The binder covers a patch of two helices and their adjoining loops on a bacterial protein containing a putative catalytic core domain of the NTP pyrophosphohydrolase MazG. The patch combines hydrophobic side chains, a glycine-rich helix end and a highly charged loop.

Target sequence: MPTTVSRWILKCHQAARKKGFWDKERNVGEALMLVVSELGEAIETHRTGAFGIGQKDTFEDEIADALIRLFDLCGGLGIDIEKQMEWKMAFNEKREVRHGKAY

Starting nanobody (VHH): QVQLQESGGGLVQPGGSLRLSCAASGFTSSLLYISWVRQAPGEGREWVSDISWNLGFTFYADSVKGRFTIARDNVKNTLYLLMDSLKSDDTAVYYCARARNPAASGKVGAYAHWGQGTQVTVSS

The predicted pose of the binder on its target:
């Protein structure tokens, strides 16, 4: 059974392929800057109080746009991001325990 | 160095079936798409199908969707293309190909490694 994250990666990447975004060699730096652009829009919507699920140009919408772009990129690059996130979360938890006396 | 070798081509009647194989060696990269691409006589190369080796995602051109199935065997490092309901329009040399970088969408300009091809002929 595919995970929820795996299903979103496939959905986002498949949509991007259908629109021709992967018809040529993809510039990964450009793809990442487009994610940064969506996060910049998210900052603006947060600053101006534009919120709402199911609405265009809201804070929620800009966060969703950034995630869609990242999931598409993971699909195109073959990155199992869920596995990496699981590893990282476990790593961070153990590091915080081992550094509990560092302060 | 990646090496790709196709096999399984042949002559079939319309409505018939074939299974193409692509033996792959010389790669251990986890970021890999491998594609089937075909070239009909006098035409350009056409993307048919690809698979993400790590994620197992499969994609098909509209012209073959529902008739062709891409599959992989990780033990044998072999890619397959199962072709059913073959039509005369499917007559072509079939290649397996690896993208120059892992982000390639299957368009032929992105491929860095090609096999020698295997001929499929669907006799009308």
């Amino acid at each position: 059974m595919p995970t929820t994250v795996s299903r979103w990666i496939l959905k986002c990447h498949q949509a991007a392929r259908k629109k021709g975004f992967w018809d040529k060699e993809r510039n990964v730096g450009e793809a990442l800057m487009l994610v940064v652009s969506e996060l910049g829009e998210a900052i603006e919507t947060h600053r101006t109080g534009a919120f709402g699920i199911g609405q265009k140009d809201t804070f929620e919408d800009e966060i969703a746009d950034a995630l869609i772009r990242l999931f598409d990129l993971c699909g195109g690059l073959g990155i199992d991001i869920e596995k990496q996130m699981e590893w990282k979360m476990a790593f961070n938890e153990k590091r915080e325990v081992r550094h509990g006396k560092a302060y | 160095q990646v090496q790709l070798q196709e096999s399984g081509g042949g002559l079939v009647q319309p409505g018939g079936s074939l299974r193409l194989s692509c033996a792959a060696s010389g790669f251990t990269s986890s970021l890999l798409y491998i594609s089937w691409v075909r070239q009909a006589p006098g035409e350009g190369r056409e993307w048919v199908s690809d698979i993400s080796w790590n994620l197992g995602f499969t994609f098909y051109a509209d012209s073959v969707k529902g008739r062709f199935t891409i599959a992989r065997d990780n033990v044998k490092n072999t890619l397959y293309l199962l072709m059913d309901s073959l039509k005369s329009d499917d007559t072509a040399v079939y290649y397996c190909a690896r993208a120059r970088n892992p982000a390639a969408s299957g368009k032929v300009g992105a491929y860095a490694h090609w096999g020698q091809g295997t001929q499929v002929t669907v006799s009308s």

Numbering runs sequentially along each chain and follows no antibody scheme. On the target, one helix presents I9, L10, H13, Q14 and R17, the charged loop spans W22 to R26, and the second helix ends in the stretch from C74 to D80.

All structures and outcomes here are computed predictions, untested by experiment. Each step edits the reference, meaning the best design so far, and is compared with it.

## Step 1: L32F

Binder L32, in CDR1, has no stable contact with the target. With phenylalanine there, predicted affinity increases, and the variant becomes the reference. F32 makes no stable contact either, so the interface does not explain the gain.

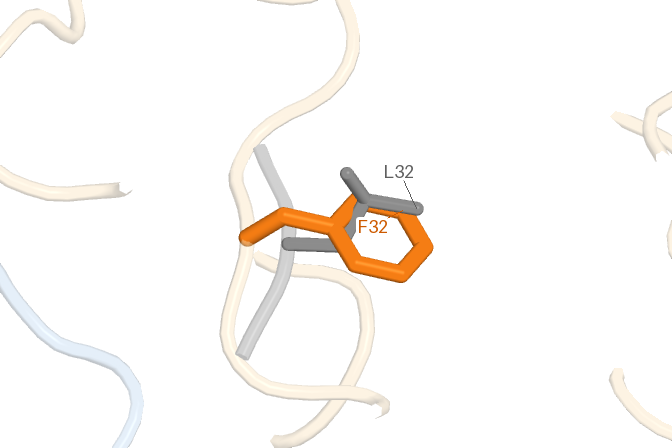
L32F, with the old side chain gray and the new one orange; target residues, blue in close-ups, are too distant to appear here. In every panel, a dashed line is a polar contact in that particular model; some don't hold up in repeat predictions, and the text doesn't count them.

## Step 2: A103S

Serine adds a hydroxyl to CDR3 residue A103, which rests against target R26 and shares a backbone hydrogen bond with it. Predicted affinity is about unchanged, and the reference stays. S103 only grazes target W22, E25, R26 and L77, apparently finding no firm partner.

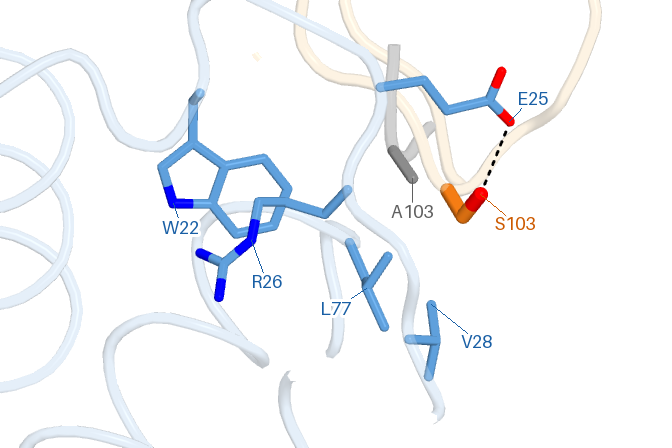
A103S with target W22, E25, R26, V28 and L77.

## Step 3: Y33N

In CDR1, Y33 hydrogen-bonds to the backbone of target G75 and lies against G76. The asparagine variant is predicted to bind far more weakly. It cannot be placed reliably on the target, probably because asparagine lacks both the reach to that backbone and a ring to lay over glycine.

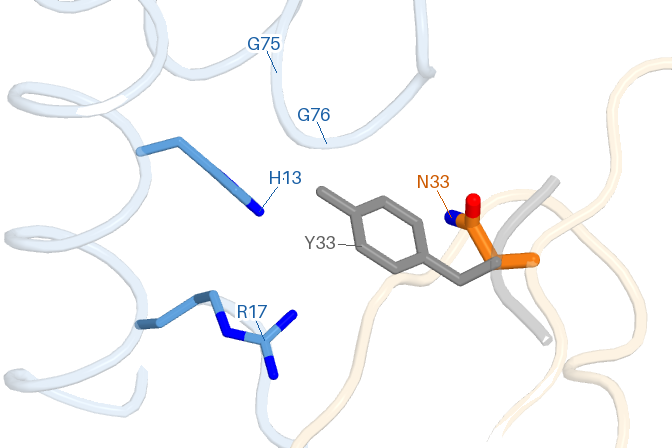
Y33N with target H13, R17, G75 and G76.

## Step 4: D50I and F59R

Two CDR2 residues change: D50, which forms a salt bridge with target R17, and F59, which sits against L10, H13, Q14 and R17. Predicted affinity decreases sharply, and no dependable binding mode emerges. Removing an acid and adding a positive charge near R17 could both hurt, but their effects are not separated.

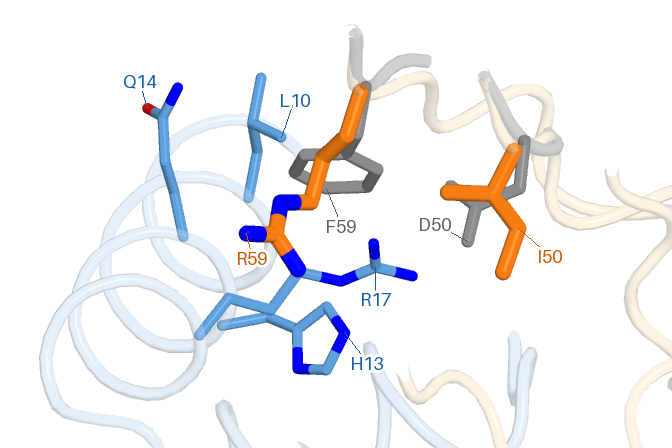
F59R and D50I, laid onto the reference's pose, with target L10, H13, Q14 and R17.

## Step 5: L31I and F59Q

Binder L31, which brushes target L77, G78 and I79, becomes isoleucine, while F59 on the target's first helix becomes glutamine. The result is a much poorer predicted binder whose position is uncertain. Trading an aromatic ring for a polar amide is a plausible cause, though L31I may contribute.

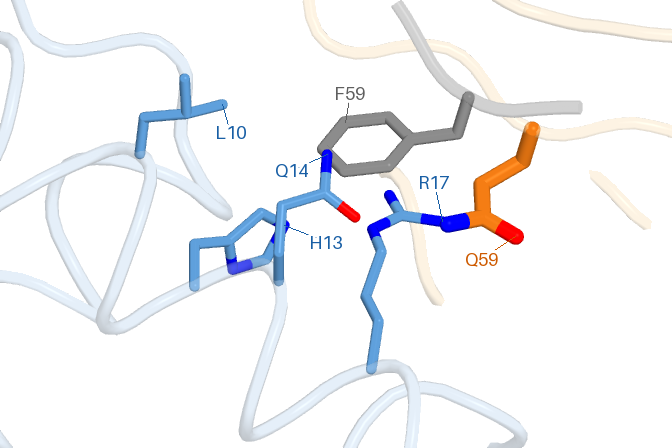
F59Q with target L10, H13, Q14 and R17.

## Step 6: A103S and K107D

Serine again replaces A103 beside target R26, now with a charge reversal at binder K107, which lightly touches target D23. The pair outperforms the reference in silico, and both edits carry forward.

S103 keeps the backbone bond to R26 and adds a hydrogen bond to target E25, while D107 lies against target K24. Since A103S alone is neutral, K107D makes the difference, possibly in cooperation with the serine. An acid may suit the neighborhood of K24 better than a second lysine does.

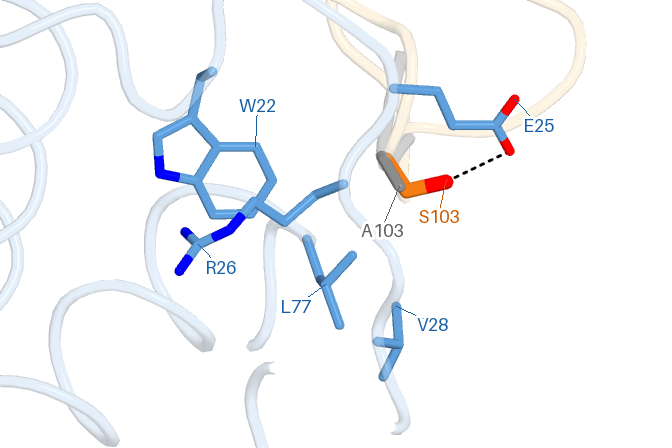
A103S with target W22, E25, R26, V28 and L77.

## Step 7: D50S

This edit takes the charge from binder D50, the salt-bridge partner of target R17. Predicted affinity decreases steeply, and the complex has no well-defined arrangement. Serine is polar but short and neutral, which suggests that R17 needs a countercharge here.

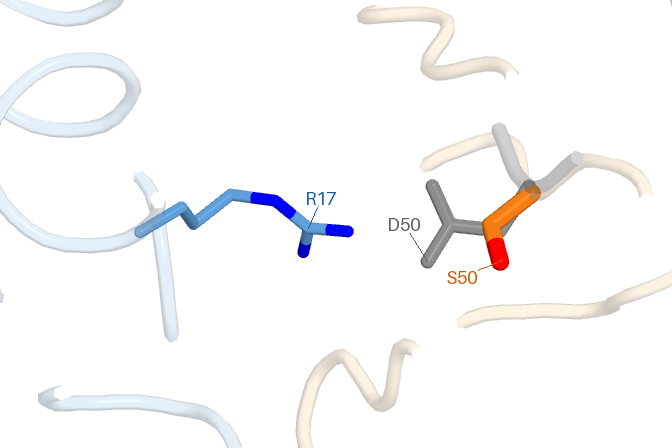
D50S with target R17.

## Step 8: F59L

Leucine replaces binder F59, whose ring spans target L10, H13, Q14 and R17. The variant is predicted to bind much more weakly and finds no convincing placement. Hydrophobicity alone seems insufficient: covering residues across two helical turns probably takes a broad, flat ring.

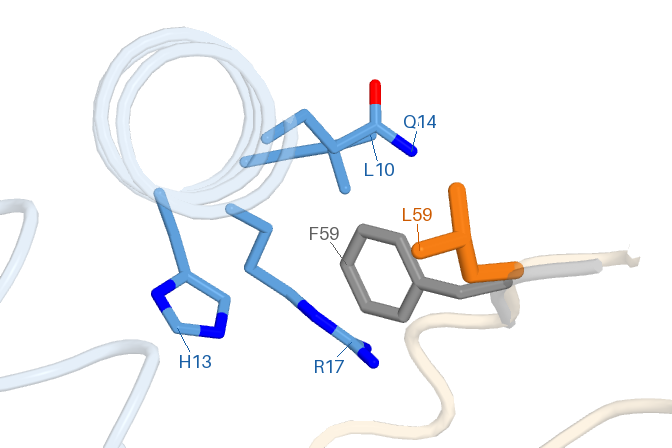
F59L with target L10, H13, Q14 and R17.

## Step 9: P102H

In CDR3, P102 rests on target L77. The histidine variant underperforms badly in silico. With no trustworthy pose the cause is uncertain, but proline may hold the loop in shape where a larger, polar ring fits poorly.

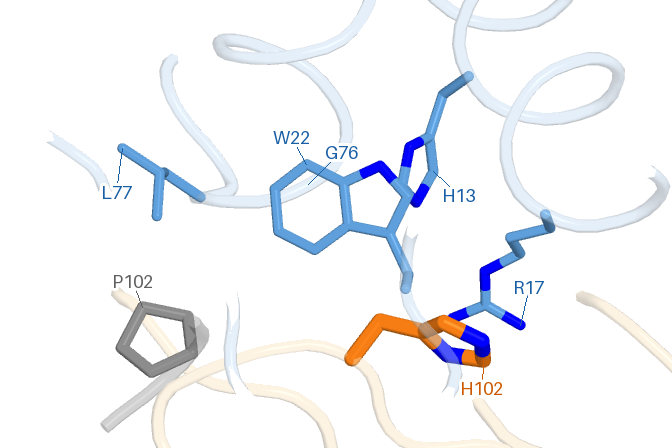
P102H, laid onto the reference's pose, with target H13, R17, W22, G76 and L77.

## Step 10: D107E

Glutamate lengthens binder D107, next to target K24, by one methylene group. This makes a far poorer predicted binder.

E107 has no lasting target contact, and binder S103 loses its hydrogen bonds to E25 and R26. Binder P102 shifts from target L77 to W22 and G76. The charge is unchanged, so side-chain length appears to govern how this part of CDR3 sits.

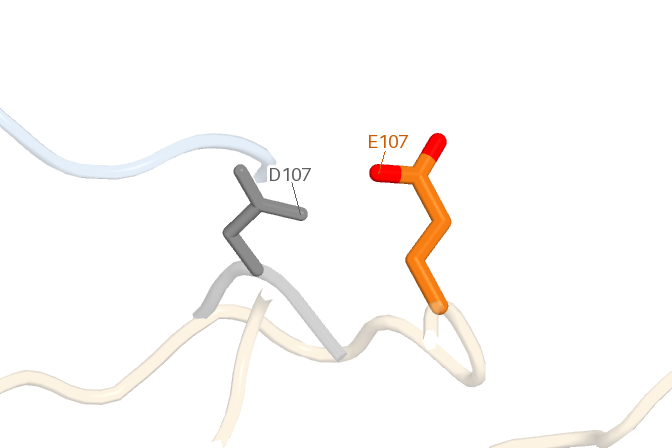
D107E, with the old binder laid onto the new pose and no target residue near enough to draw.

## Step 11: L55R and N101H

Arginine replaces CDR2 residue L55, which covers target G78, I79 and D80, and histidine replaces CDR3 residue N101, which skims E25. Predicted affinity decreases greatly, leaving no reliable pose. Losing leucine's compact hydrophobic fit may be responsible, although neither edit is tested alone.

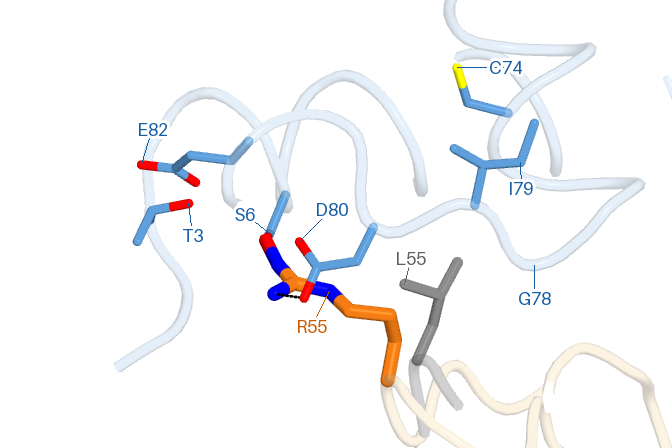
L55R with nearby target residues, including G78, I79, D80 and E82.

## Step 12: L31P and F59V

Binder L31, now against target G78, becomes proline, and F59, on the helix from L10 to R17, becomes valine. The variant is predicted to bind far more weakly, and its orientation is unresolved. Step 8 suggests that losing the ring could suffice, and proline may also distort CDR1.

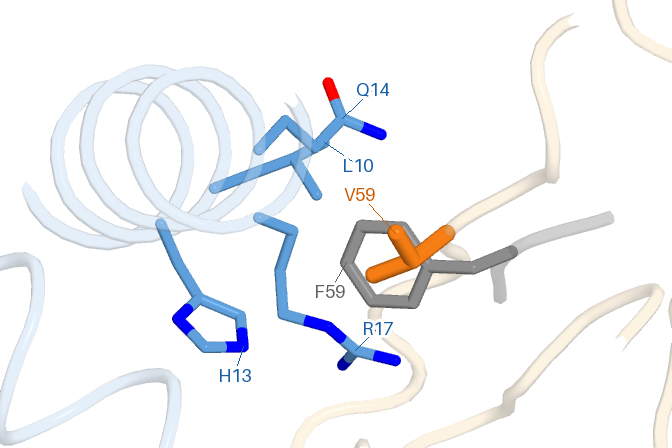
F59V with target L10, H13, Q14 and R17.

## Step 13: L31G and G106K

Binder L31 gives up the side chain that meets target G78, while G106, in faint contact with target W22 and D23, becomes lysine. This design is predicted to bind more tightly and becomes the reference.

K106 lies against D23, forming both a salt bridge and a backbone hydrogen bond, while G31 only brushes target L77 and G78. Elsewhere in CDR3, N101 gains a hydrogen bond to target E25, and A104 settles on target G76 with a backbone bond. In exchange, P102 leaves L77 and S103 loses both hydrogen bonds. The new charge pair is a likely contributor, but added flexibility at G31 may matter too.

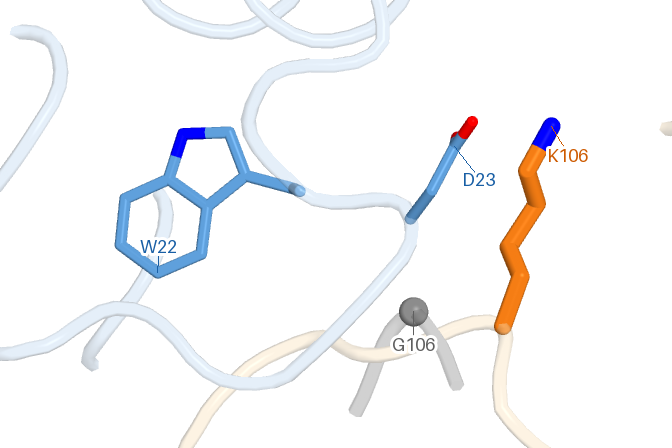
G106K with target W22 and D23.

## Step 14: K106Y

Tyrosine replaces binder K106, the partner of target D23. Predicted affinity decreases. Y106 lies against target R17 instead, and that contact apparently does not repay the lost salt bridge and backbone bond.

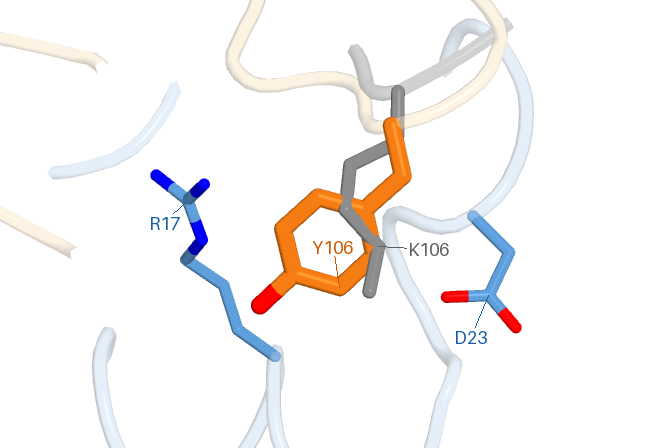
K106Y with target R17 and D23.

## Step 15: A104I

Binder A104, which touches target G76 and bonds to its backbone, grows into isoleucine. The variant underperforms by a wide margin in silico. I104 keeps those interactions and adds target R17 and W22, so lost contacts are not the explanation. A bulky, branched side chain may strain this close backbone approach.

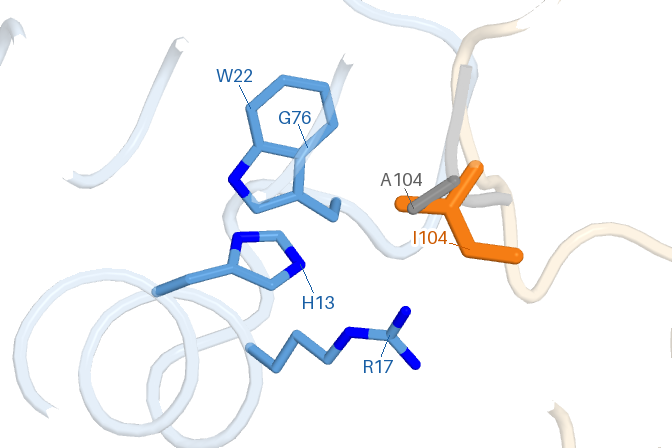
A104I with target H13, R17, W22 and G76.

## Step 16: I34M and S103F

Methionine replaces CDR1 residue I34, which has no persistent target contact, and phenylalanine replaces S103, which rests on target E25. Together they give a poorer predicted binder. M34 also lacks a stable contact, while F103 skims several target residues without settling on any. The ring may be ill suited to the charged loop, though an internal effect of M34 remains possible.

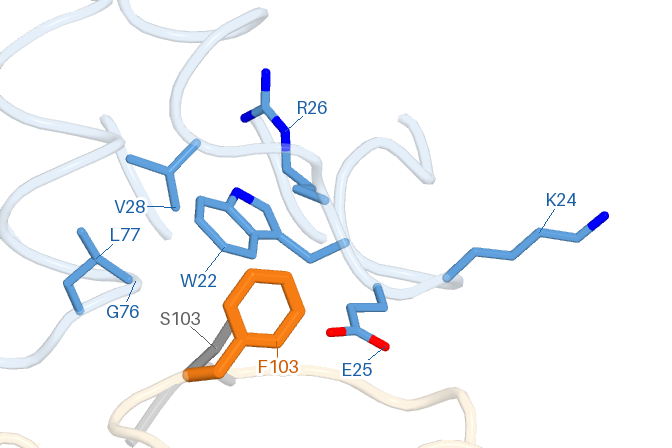
S103F with target W22, K24, E25, R26, V28, G76 and L77.

## Step 17: F57T

In CDR2, F57 covers target I9 and L10. With threonine, the design is predicted to bind more weakly. T57 reaches only L10, and binder F59 loses its own contact with that residue, suggesting that the two rings support each other on this hydrophobic patch.

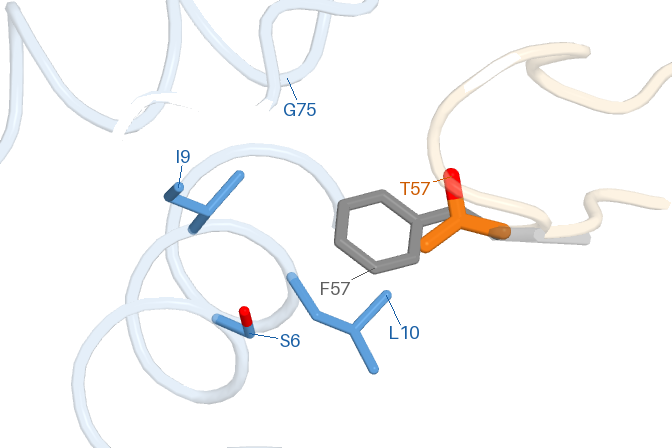
F57T with target S6, I9, L10 and G75.

## Step 18: L55H and F59A

Binder L55, over target G78 to D80, becomes histidine, and F59, on the target's first helix, shrinks to alanine. A large decrease in predicted affinity follows, with no credible pose. This matches the other F59 replacements, so it says little about histidine at position 55.

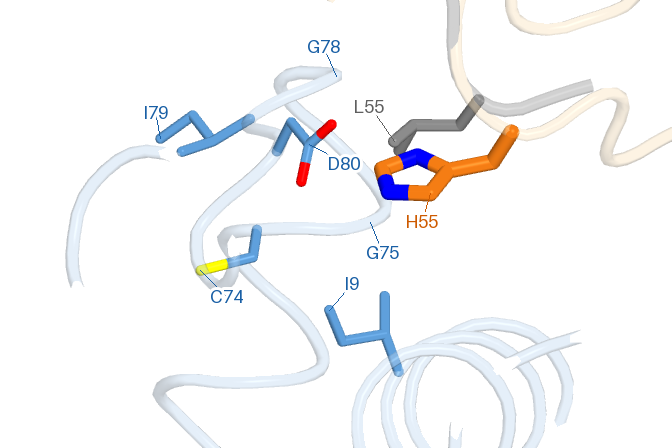
L55H with target I9, C74, G75, G78, I79 and D80.

## Step 19: S103F and D107N

Binder S103, against target E25, becomes phenylalanine. D107, which contacts target K24 and shares a backbone bond with D23, becomes asparagine. The variant is a much poorer predicted binder.

Both new residues retain those contacts, so the contact pattern does not account for the loss. The drop exceeds that in step 16, hinting that the charge of D107 matters, but neither edit is isolated.

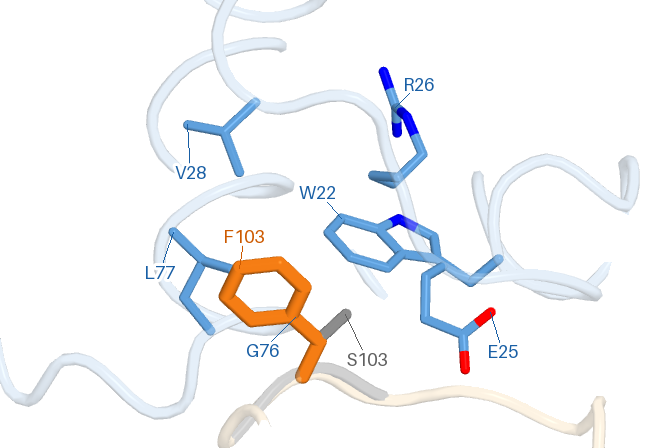
S103F with target W22, E25, R26, V28, G76 and L77.

## What this target favors

The best design overall is the reference from step 13. It carries L31G, L32F, A103S, G106K and K107D, has a confidently modelled interface, and is predicted to bind far more tightly than the start.

Final sequence: QVQLQESGGGLVQPGGSLRLSCAASGFTSSGFYISWVRQAPGEGREWVSDISWNLGFTFYADSVKGRFTIARDNVKNTLYLLMDSLKSDDTAVYYCARARNPSASKDVGAYAHWGQGTQVTVSS

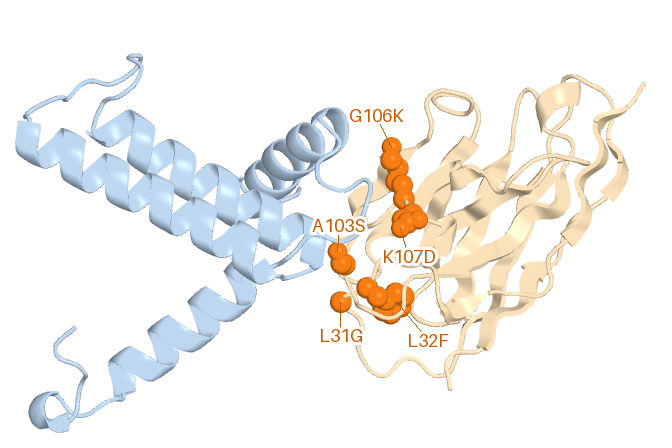
The final complex, with the target pale blue, the binder pale orange and side chains that differ from the start as orange spheres.

Along the target's first helix, the predictions favor phenylalanines at binder positions 57 and 59 and an aspartate at 50 to pair with target R17. Around the glycine-rich helix end, they favor close packing by binder Y33, L55 and a small A104, with Y33, N54 and A104 hydrogen-bonding to the target backbone.

At the charged loop, the preferred arrangement puts binder K106 opposite target D23, the short acid D107 beside K24, and the small polar N101 and S103 against E25. Binder F32 and P102 are also worth keeping, although neither is a main contact in the final complex.

The predictions argue against removing the rings at 33, 57 or 59, neutralizing D50, lengthening D107, or adding bulk at 102, 104 and probably 103. On this surface, neither a conservative edit nor extra contacts can be assumed to preserve predicted affinity.